# Fitting a nanobody to a RelE family toxin

The starting design is a 121-residue nanobody that sits across helices and a strand of its target, a type II toxin-antitoxin system RelE family toxin from an unclassified Frankia.

Target: MKYTFRWRERAVRQLRAIPQPTALALLRALSLLGDDPRRPGSQVKKLAGHEDRYRLRVGDHRLLYEMDDGVLVVLAVGVGHRREVYCGM

Starting nanobody: QVQLQESGGGLVQAGGSLRLSCAASGTIDSIRVDGWYRQAPGKEREFVAAIFGNGNTYYADSVKGRFTISRDNAKNTVYLQMNSLKPEDTAVYYCAVFLIPVRTGEGYLYWGQGTQVTVSS

Predicted structure:
């Protein structure tokens, strides 16, 4: 079964602020998680301190998402290797 | 409550053409990115083509020059014209639509159920 995908408004604003080829790469990577958005992989990491929160890495960008009752919720889109992308979330 | 229905798949000889359609229902005033993906048996799903709201198109290298994505906004339908088909194009083709309703600014991704394309040599 495919999960329902929802992007919070902040994440949408972040996505729309980057060039289309990069935005497409992020959309493609999320779309290609298939039916198991929790599966371990080199690009997906479960984040400590949260019940069901993950990071998907795509080039220089990272997608922060949670699983919430069958819904994949994209919380934020960030740039670079800095852990501060996730601060205050 | 958006529903997507693919059609246009089938069996075709190498060198032939097919046009896939993806009709969307239940859509609202929104910004969108429409795309096609495919999955062959035993392989991972892969990106094929996308069209953004401003009409910009993007293609996987393996299909550039042979496939054309387009959208008819009046019919709320996205097309994939596939020319010069090869056996390697054999797959289930899925449409995907990312919508940003203007009212909420949130994003939603919808998938179709898939349509089989088989290219015989």
């Amino acid at each position: 079964m495919k999960y329902t995908f929802r992007w919070r408004e902040r994440a949408v604003r972040q996505l729309r602020a980057i060039p289309q080829p990069t935005a497409l790469a992020l959309l493609r990577a999320l779309s290609l998680l298939g039916d198991d958005p929790r599966r371990p992989g080199s690009q997906v990491k479960k984040l400590a301190g949260h019940e069901d929160r993950y990071r998907l890495r795509v080039g220089d960008h990272r997608l922060l998402y949670e699983m919430d009752d069958g819904v994949l919720v994209v919380l934020a889109v960030g740039v670079g290797h800095r852990r501060e992308v996730y601060c205050g979330m | 409550q958006v529903q997507l229905q693919e059609s246009g798949g089938g069996l075709v000889q190498a060198g032939g053409s097919l046009r896939l359609s993806c009709a969307a229902s239940g859509t609202i005033d929104s910004i969108r990115v429409d795309g096609w993906y495919r999955q062959a048996p035993g392989k991972e799903r892969e990106f094929v083509a996308a069209i953004f709201g401003n009409g910009n198109t993007y293609y996987a290298d393996s299909v550039k020059g042979r496939f054309t994505i387009s959208r008819d906004n009046a019919k709320n339908t996205v097309y994939l014209q596939m020319n010069s088909l090869k056996p390697e194009d054999t797959a289930v083709y899925y449409c995907a639509v990312f919508l940003i309703p203007v009212r909420t600014g949130e994003g939603y991704l919808y998938w179709g159920q898939g349509t089989q394309v088989t290219v015989s040599s």

Numbering is sequential along each chain, with no antibody scheme. The nanobody's CDR3 loop runs beside the target strand at Phe5, Arg6 and Trp7, CDR2 meets target Gln20 and Leu24, and the framework covers the target helix from Leu24 to Leu32. All structures and effects here come from computing and comparing predicted interfaces, not from measurement.

## 1. E106D/L109D

Q: In CDR3, Glu106 forms a salt bridge with target Arg6, and Leu109 rests against target Phe5 and Ser31. What happens when both become aspartate?

A: The pair is predicted to be harmless but brings no gain, so the starting design stays. Asp106 pairs with target Arg6 and Arg8 and hydrogen-bonds to the Glu9 backbone, while Asp109 hydrogen-bonds to target Phe5 and Trp7. These polar links may offset the lost leucine.

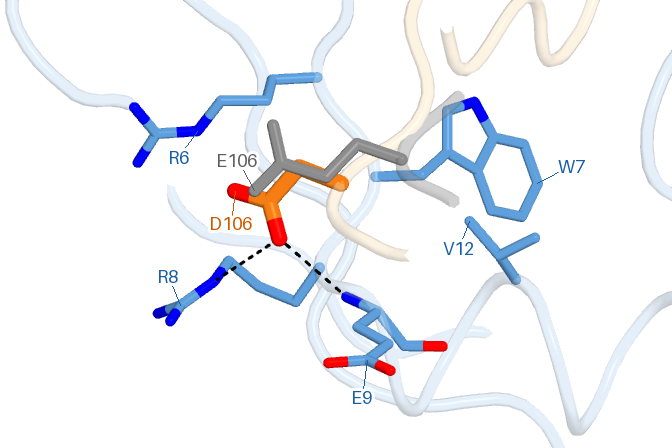
E106D is shown near target Arg6, Arg8 and Glu9, with the old side chain gray, the new one orange and target residues blue. Throughout, dashed lines are the polar contacts of just the one model drawn; a bond that most other predictions lack is treated as absent in the text.

## 2. Y58T/L109Y

Q: Tyr58 in CDR2 hydrogen-bonds to target Gln20 and covers Pro21 and Leu24, while binder Leu109 touches target Phe5 and Ser31. What if the first shrinks and the second grows?

A: The calculation strongly disfavors this mutant and finds no reliable placement for it. Threonine may leave the helix uncovered, or tyrosine may crowd the strand, but neither can be singled out.

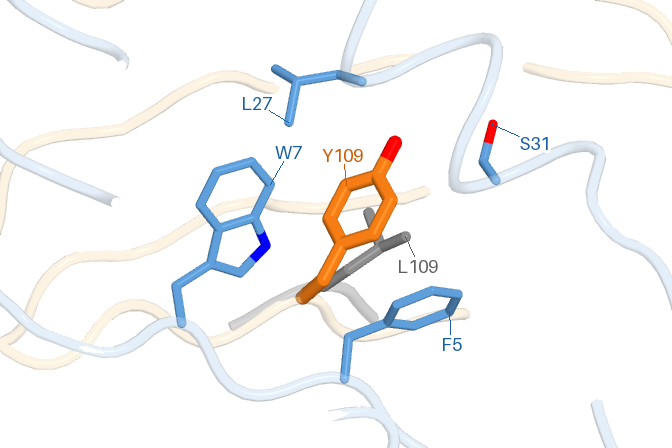
L109Y is shown among target Phe5, Trp7, Leu27 and Ser31.

## 3. G107M/L109Q

Q: Gly107 in CDR3 shares a backbone hydrogen bond with target Trp7, and binder Leu109 meets target Phe5 and Ser31. How do methionine and glutamine fare?

A: They are predicted to make little difference and are not kept. The nanobody shifts: Met107 bonds to the target Phe5 backbone and lies against Trp7 and Leu27, while binder Gly105 takes over the Trp7 bond. Gln109 hydrogen-bonds to target Ser31. The loop seems to make room by sliding along the strand.

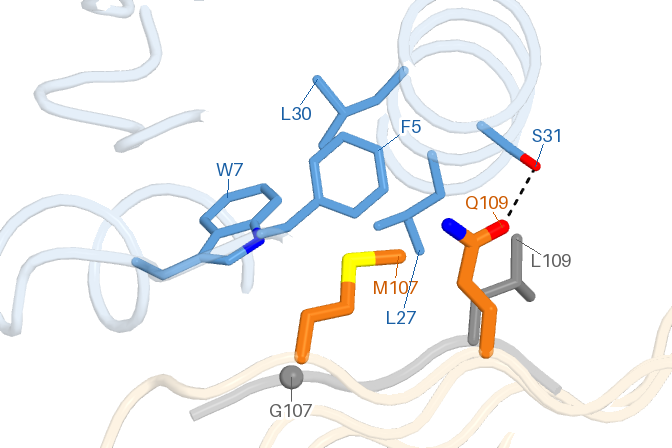
G107M/L109Q appears near target Phe5, Trp7 and Ser31, with the old binder laid onto the new pose.

## 4. E106D/G107R

Q: Binder Glu106 pairs with target Arg6, and its neighbor Gly107 holds the target Trp7 backbone. What do a shorter acid and an arginine do?

A: They are predicted to be very harmful, leaving no dependable pose. Since mutant 1 tolerates Asp106, suspicion falls on Arg107, which would bring bulk and positive charge to an arginine-bearing strand.

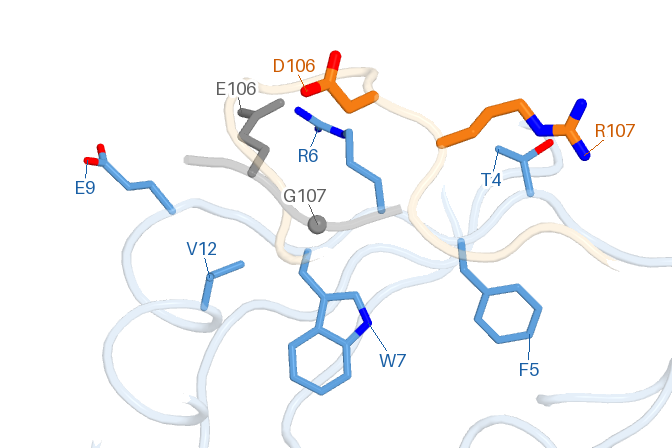
E106D/G107R is laid onto the earlier pose beside target Phe5, Arg6 and Trp7.

## 5. I100L/G107A

Q: Ile100 in CDR3 leans on target Val12 and Arg16, and binder Gly107 bonds to target Trp7. What follows from leucine and alanine here?

A: This mutant is disfavored by the calculation. Leu100 only grazes target Leu15, and Ala107 touches target Trp7 without the backbone bond. Either loss could explain the result.

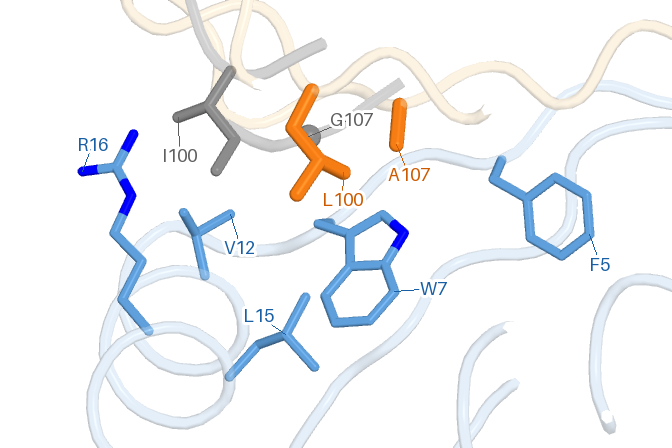
I100L/G107A is shown with target Trp7, Val12, Leu15 and Arg16.

## 6. R32Y/E106D

Q: Arg32 in CDR1 has no lasting target contact, while binder Glu106 pairs with target Arg6. What do tyrosine and aspartate change?

A: The pair is predicted to be helpful, making this the best design so far. Tyr32 settles against target Leu15 and Arg16. Asp106 keeps the salt bridge and adds a hydrogen bond to the target Glu9 backbone, while binder Leu109 gains a backbone bond with target Phe5. An uncharged ring probably suits the Leu15 and Arg16 patch better than another positive charge, though neither mutation is tested alone.

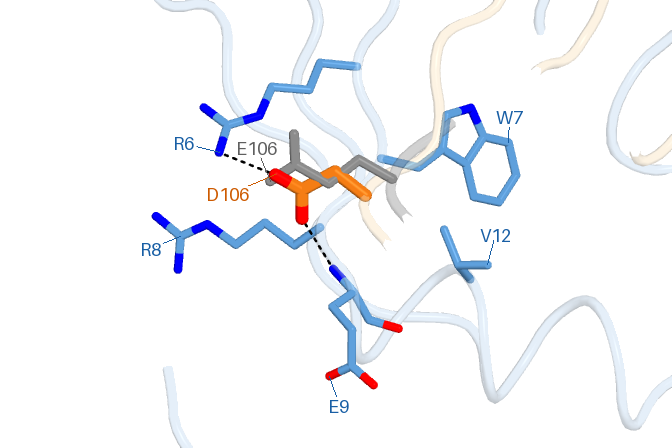
E106D is shown beside target Arg6, Trp7, Arg8 and Glu9.

## 7. Y32K/N54D

Q: Binder Tyr32 now covers target Leu15 and Arg16, and Asn54 in CDR2 hydrogen-bonds to target Gln20. What if both become charged?

A: The calculation disfavors the change. Asp54 keeps its hydrogen bond, but Lys32 makes no stable contact. Lost packing, perhaps with repulsion from target Arg16, is the likely cost.

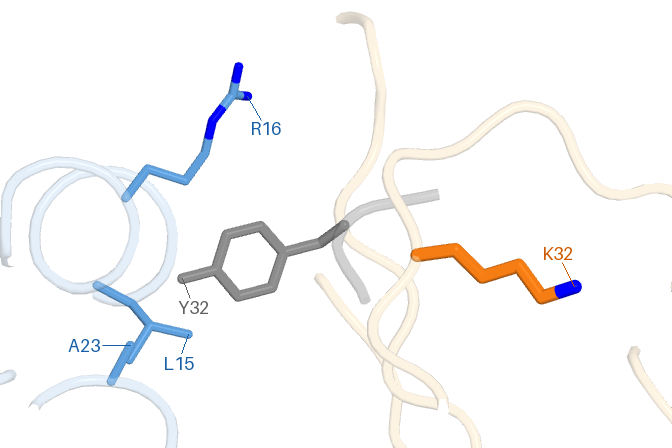
Y32K is shown near target Leu15, Arg16 and Ala23.

## 8. Y32R/D106I

Q: Binder Tyr32 lies on target Leu15 and Arg16, and binder Asp106 links target Arg6 and Glu9. How do arginine and isoleucine compare?

A: Together they are predicted to be harmful. Arg32 again finds no steady partner, and Ile106 touches target Arg6 but cannot make the acid's polar bonds. Binder Leu109 also loses its backbone bond to target Phe5, so several losses may contribute.

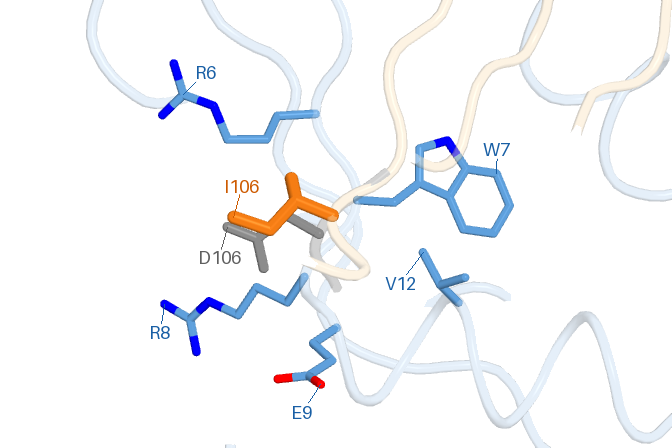
D106I is shown with target Arg6, Arg8 and Glu9.

## 9. G107S/Y108V

Q: In CDR3, Gly107 bonds to target Trp7 and Tyr108 lies along target Arg6. What is the effect of serine and valine?

A: The predicted harm is large. The nanobody shifts, neither new residue keeps a steady contact, and binder Asp106 releases target Glu9. Glycine's flexibility and the ring against arginine may both help seat this loop.

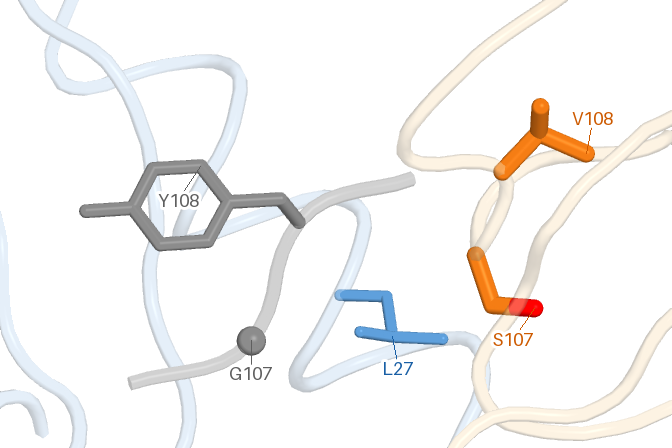
G107S/Y108V appears with target Leu27, the old binder laid onto the new pose.

## 10. F52W/F98G

Q: Phe52 in CDR2 contacts target Gln20 and Leu24, and Phe98 in CDR3 sits among target Trp7, Leu15 and Leu27. What if one ring is enlarged and the other removed?

A: This mutant is heavily disfavored, with no trustworthy pose computed. Emptying the hydrophobic site around binder Phe98 is a plausible cause, although Trp52 could also be too bulky.

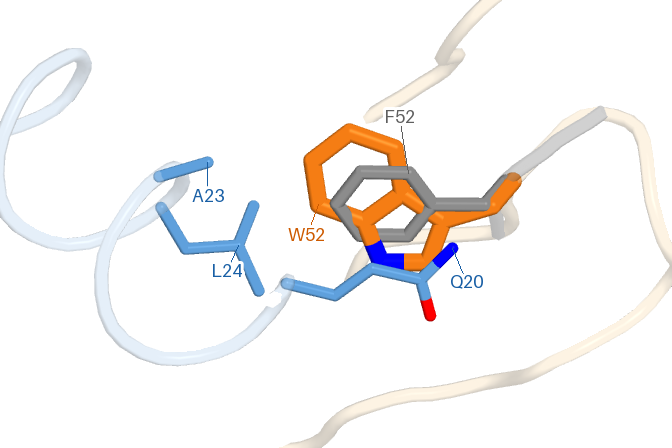
F52W is laid onto the earlier pose beside target Gln20, Ala23 and Leu24.

## 11. Y32L/Y108D

Q: Binder Tyr32 covers target Leu15 and Arg16, and binder Tyr108 flanks target Arg6. What happens with leucine and aspartate instead?

A: The swap is predicted to be harmless, and the best design so far stands. Leu32 covers the same patch, suggesting that a ring is optional there. Asp108 gains a salt bridge to target Arg6 as binder Asp106 loses its own, apparently an even trade.

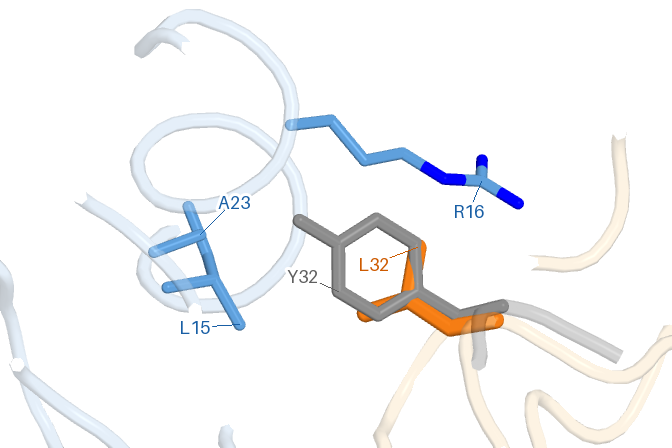
Y32L is shown beside target Leu15, Arg16 and Ala23.

## 12. Y32L/N54S

Q: Binder Tyr32 touches target Leu15 and Arg16, and binder Asn54 bonds to target Gln20. How does leucine fare alongside serine?

A: The calculation neither favors nor disfavors them, and they are not kept. Leu32 again preserves the packing, while Ser54 only brushes target Gln20. The lost hydrogen bond seems dispensable, perhaps because binder Asn56 and Tyr58 also engage that glutamine.

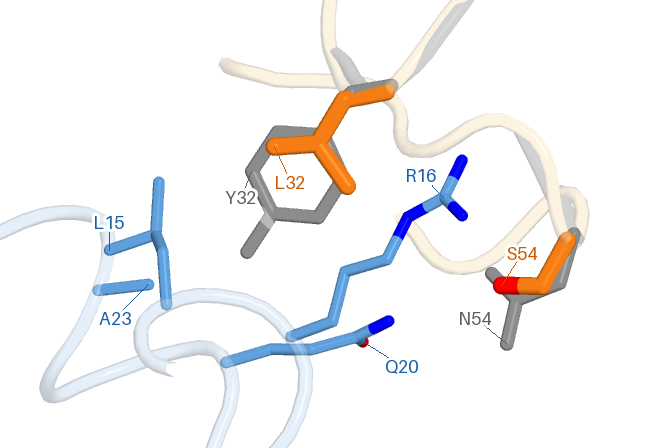
Y32L/N54S is shown with target Leu15, Arg16 and Gln20.

## 13. D29S/D106T

Q: Asp29 in CDR1 has no consistent target contact, whereas binder Asp106 links target Arg6 and Glu9. What does removing both charges do?

A: It is predicted to be harmless, without displacing the best design so far. Ser29 stays unengaged, and Thr106 merely skims target Trp7, Glu9 and Val12. The contacts do not explain why losing the polar bonds costs so little.

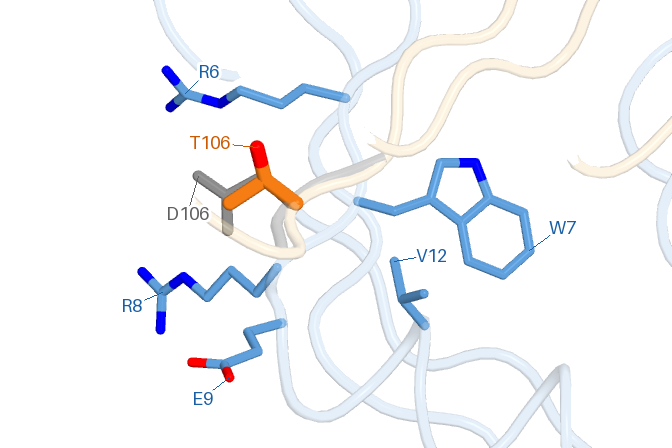
D106T is shown near target Arg6, Trp7, Glu9 and Val12.

## 14. N54T/G107F

Q: Binder Asn54 hydrogen-bonds to target Gln20, and binder Gly107 to target Trp7. What comes of threonine and phenylalanine?

A: The calculation disfavors them sharply. Thr54 keeps its bond, but Phe107 gives up the backbone link and presses against target Trp7, Leu15 and Leu27. Binder Phe98 loses the first two of these partners, suggesting that the rings compete for one site.

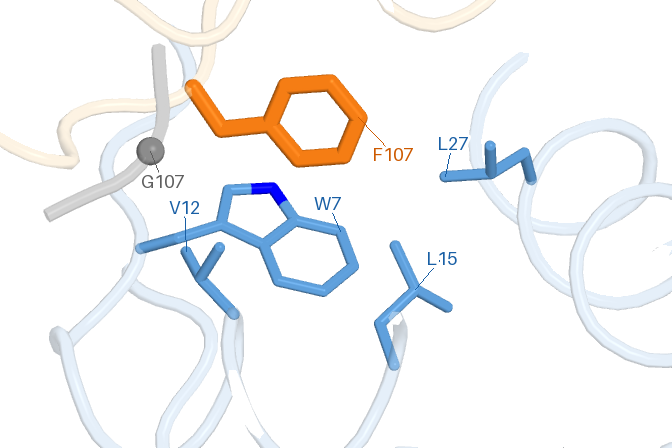
G107F is shown among target Trp7, Val12, Leu15 and Leu27.

## 15. V33I/T104S

Q: Val33 in CDR1 only just reaches target Leu24 and Leu27, and Thr104 in CDR3 grazes target Glu9. What if the first gains a carbon and the second loses one?

A: This mutant is favored by the calculation and becomes the best design so far. Ile33 rests against target Leu27, as binder Leu109 now does, and framework Tyr37 bonds to the target Leu24 backbone. Ser104 has no steady contact. Fuller hydrophobic packing is the likely reason, though serine may contribute indirectly.

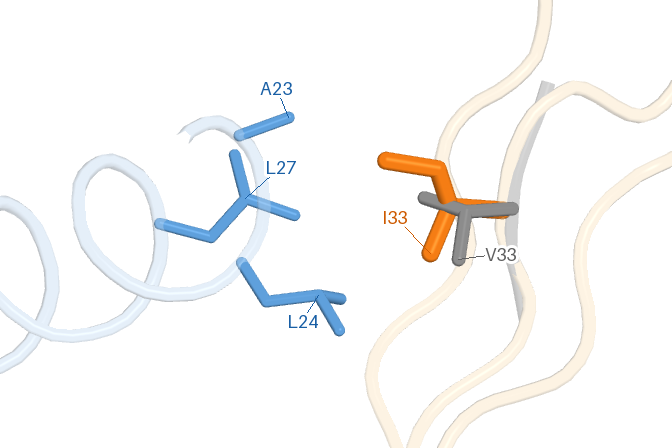
V33I is shown beside target Ala23, Leu24 and Leu27.

## 16. F52Y/G105R

Q: Binder Phe52 lies on target Gln20 and Leu24, and Gly105 in CDR3 lightly touches target Glu9 and Val12. What do an added hydroxyl and an arginine do?

A: They are predicted to be harmful. Tyr52 adds a hydrogen bond to the target Gln20 backbone and Arg105 a salt bridge with target Glu9, but binder Leu109 leaves target Leu27. The new bonds may not repay the lost packing and the cost of stripping water from polar groups.

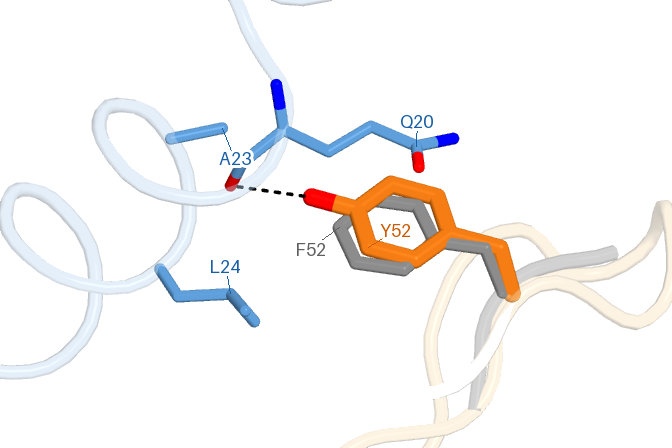
F52Y is shown with target Gln20, Ala23 and Leu24.

## 17. G107I/L109G

Q: Binder Gly107 and Leu109 bond to the target backbone at Trp7 and Phe5, and the leucine also covers target Phe5 and Leu27. What if the bulk moves from 109 to 107?

A: The move is predicted to be very harmful. Both backbone bonds survive and Ile107 meets target Trp7 and Val12, but the leucine's packing disappears, as does a salt bridge between framework Glu44 and target Arg28. Backbone pairing alone seems insufficient.

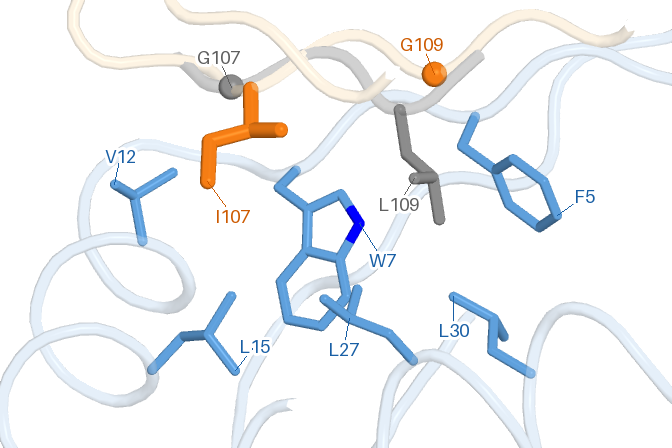
G107I/L109G is shown near target Phe5, Trp7, Val12 and Leu27.

## What this target wants from a binder

The best design overall is mutant 15, which carries R32Y/V33I/T104S/E106D and is strongly favored by the calculation over the start, with a confidently predicted interface.

Final nanobody: QVQLQESGGGLVQAGGSLRLSCAASGTIDSIYIDGWYRQAPGKEREFVAAIFGNGNTYYADSVKGRFTISRDNAKNTVYLQMNSLKPEDTAVYYCAVFLIPVRSGDGYLYWGQGTQVTVSS

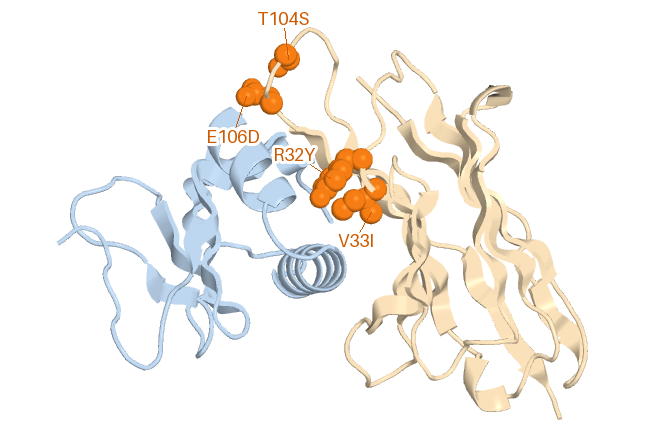
The final complex shows the target in pale blue and the binder in pale orange, with side chains that differ from the start as orange spheres.

The predictions favor hydrophobic cover over target Phe5, Trp7, Leu15 and Leu27, supplied by binder Phe98, Ile33 and Leu109. Next to it, they favor binder Ile100 and a tyrosine or leucine at 32, both against target Arg16. Binder Phe47, Phe52 and Tyr58 provide aromatic cover for target Leu24.

Along the target strand, they favor backbone pairing through binder Gly107 and Leu109. An acid at binder 106 or 108 can engage target Arg6, although that salt bridge appears optional, as does the hydrogen bond from binder 54.

The predictions disfavor mutants with a positive charge at binder 32, with no ring at 58 or 98, or with a side chain at 107, apart from one methionine mutant that shifts its pose. Extra polar bonds do not guarantee a gain. Because every mutant carries two mutations, these preferences for individual positions remain inferences.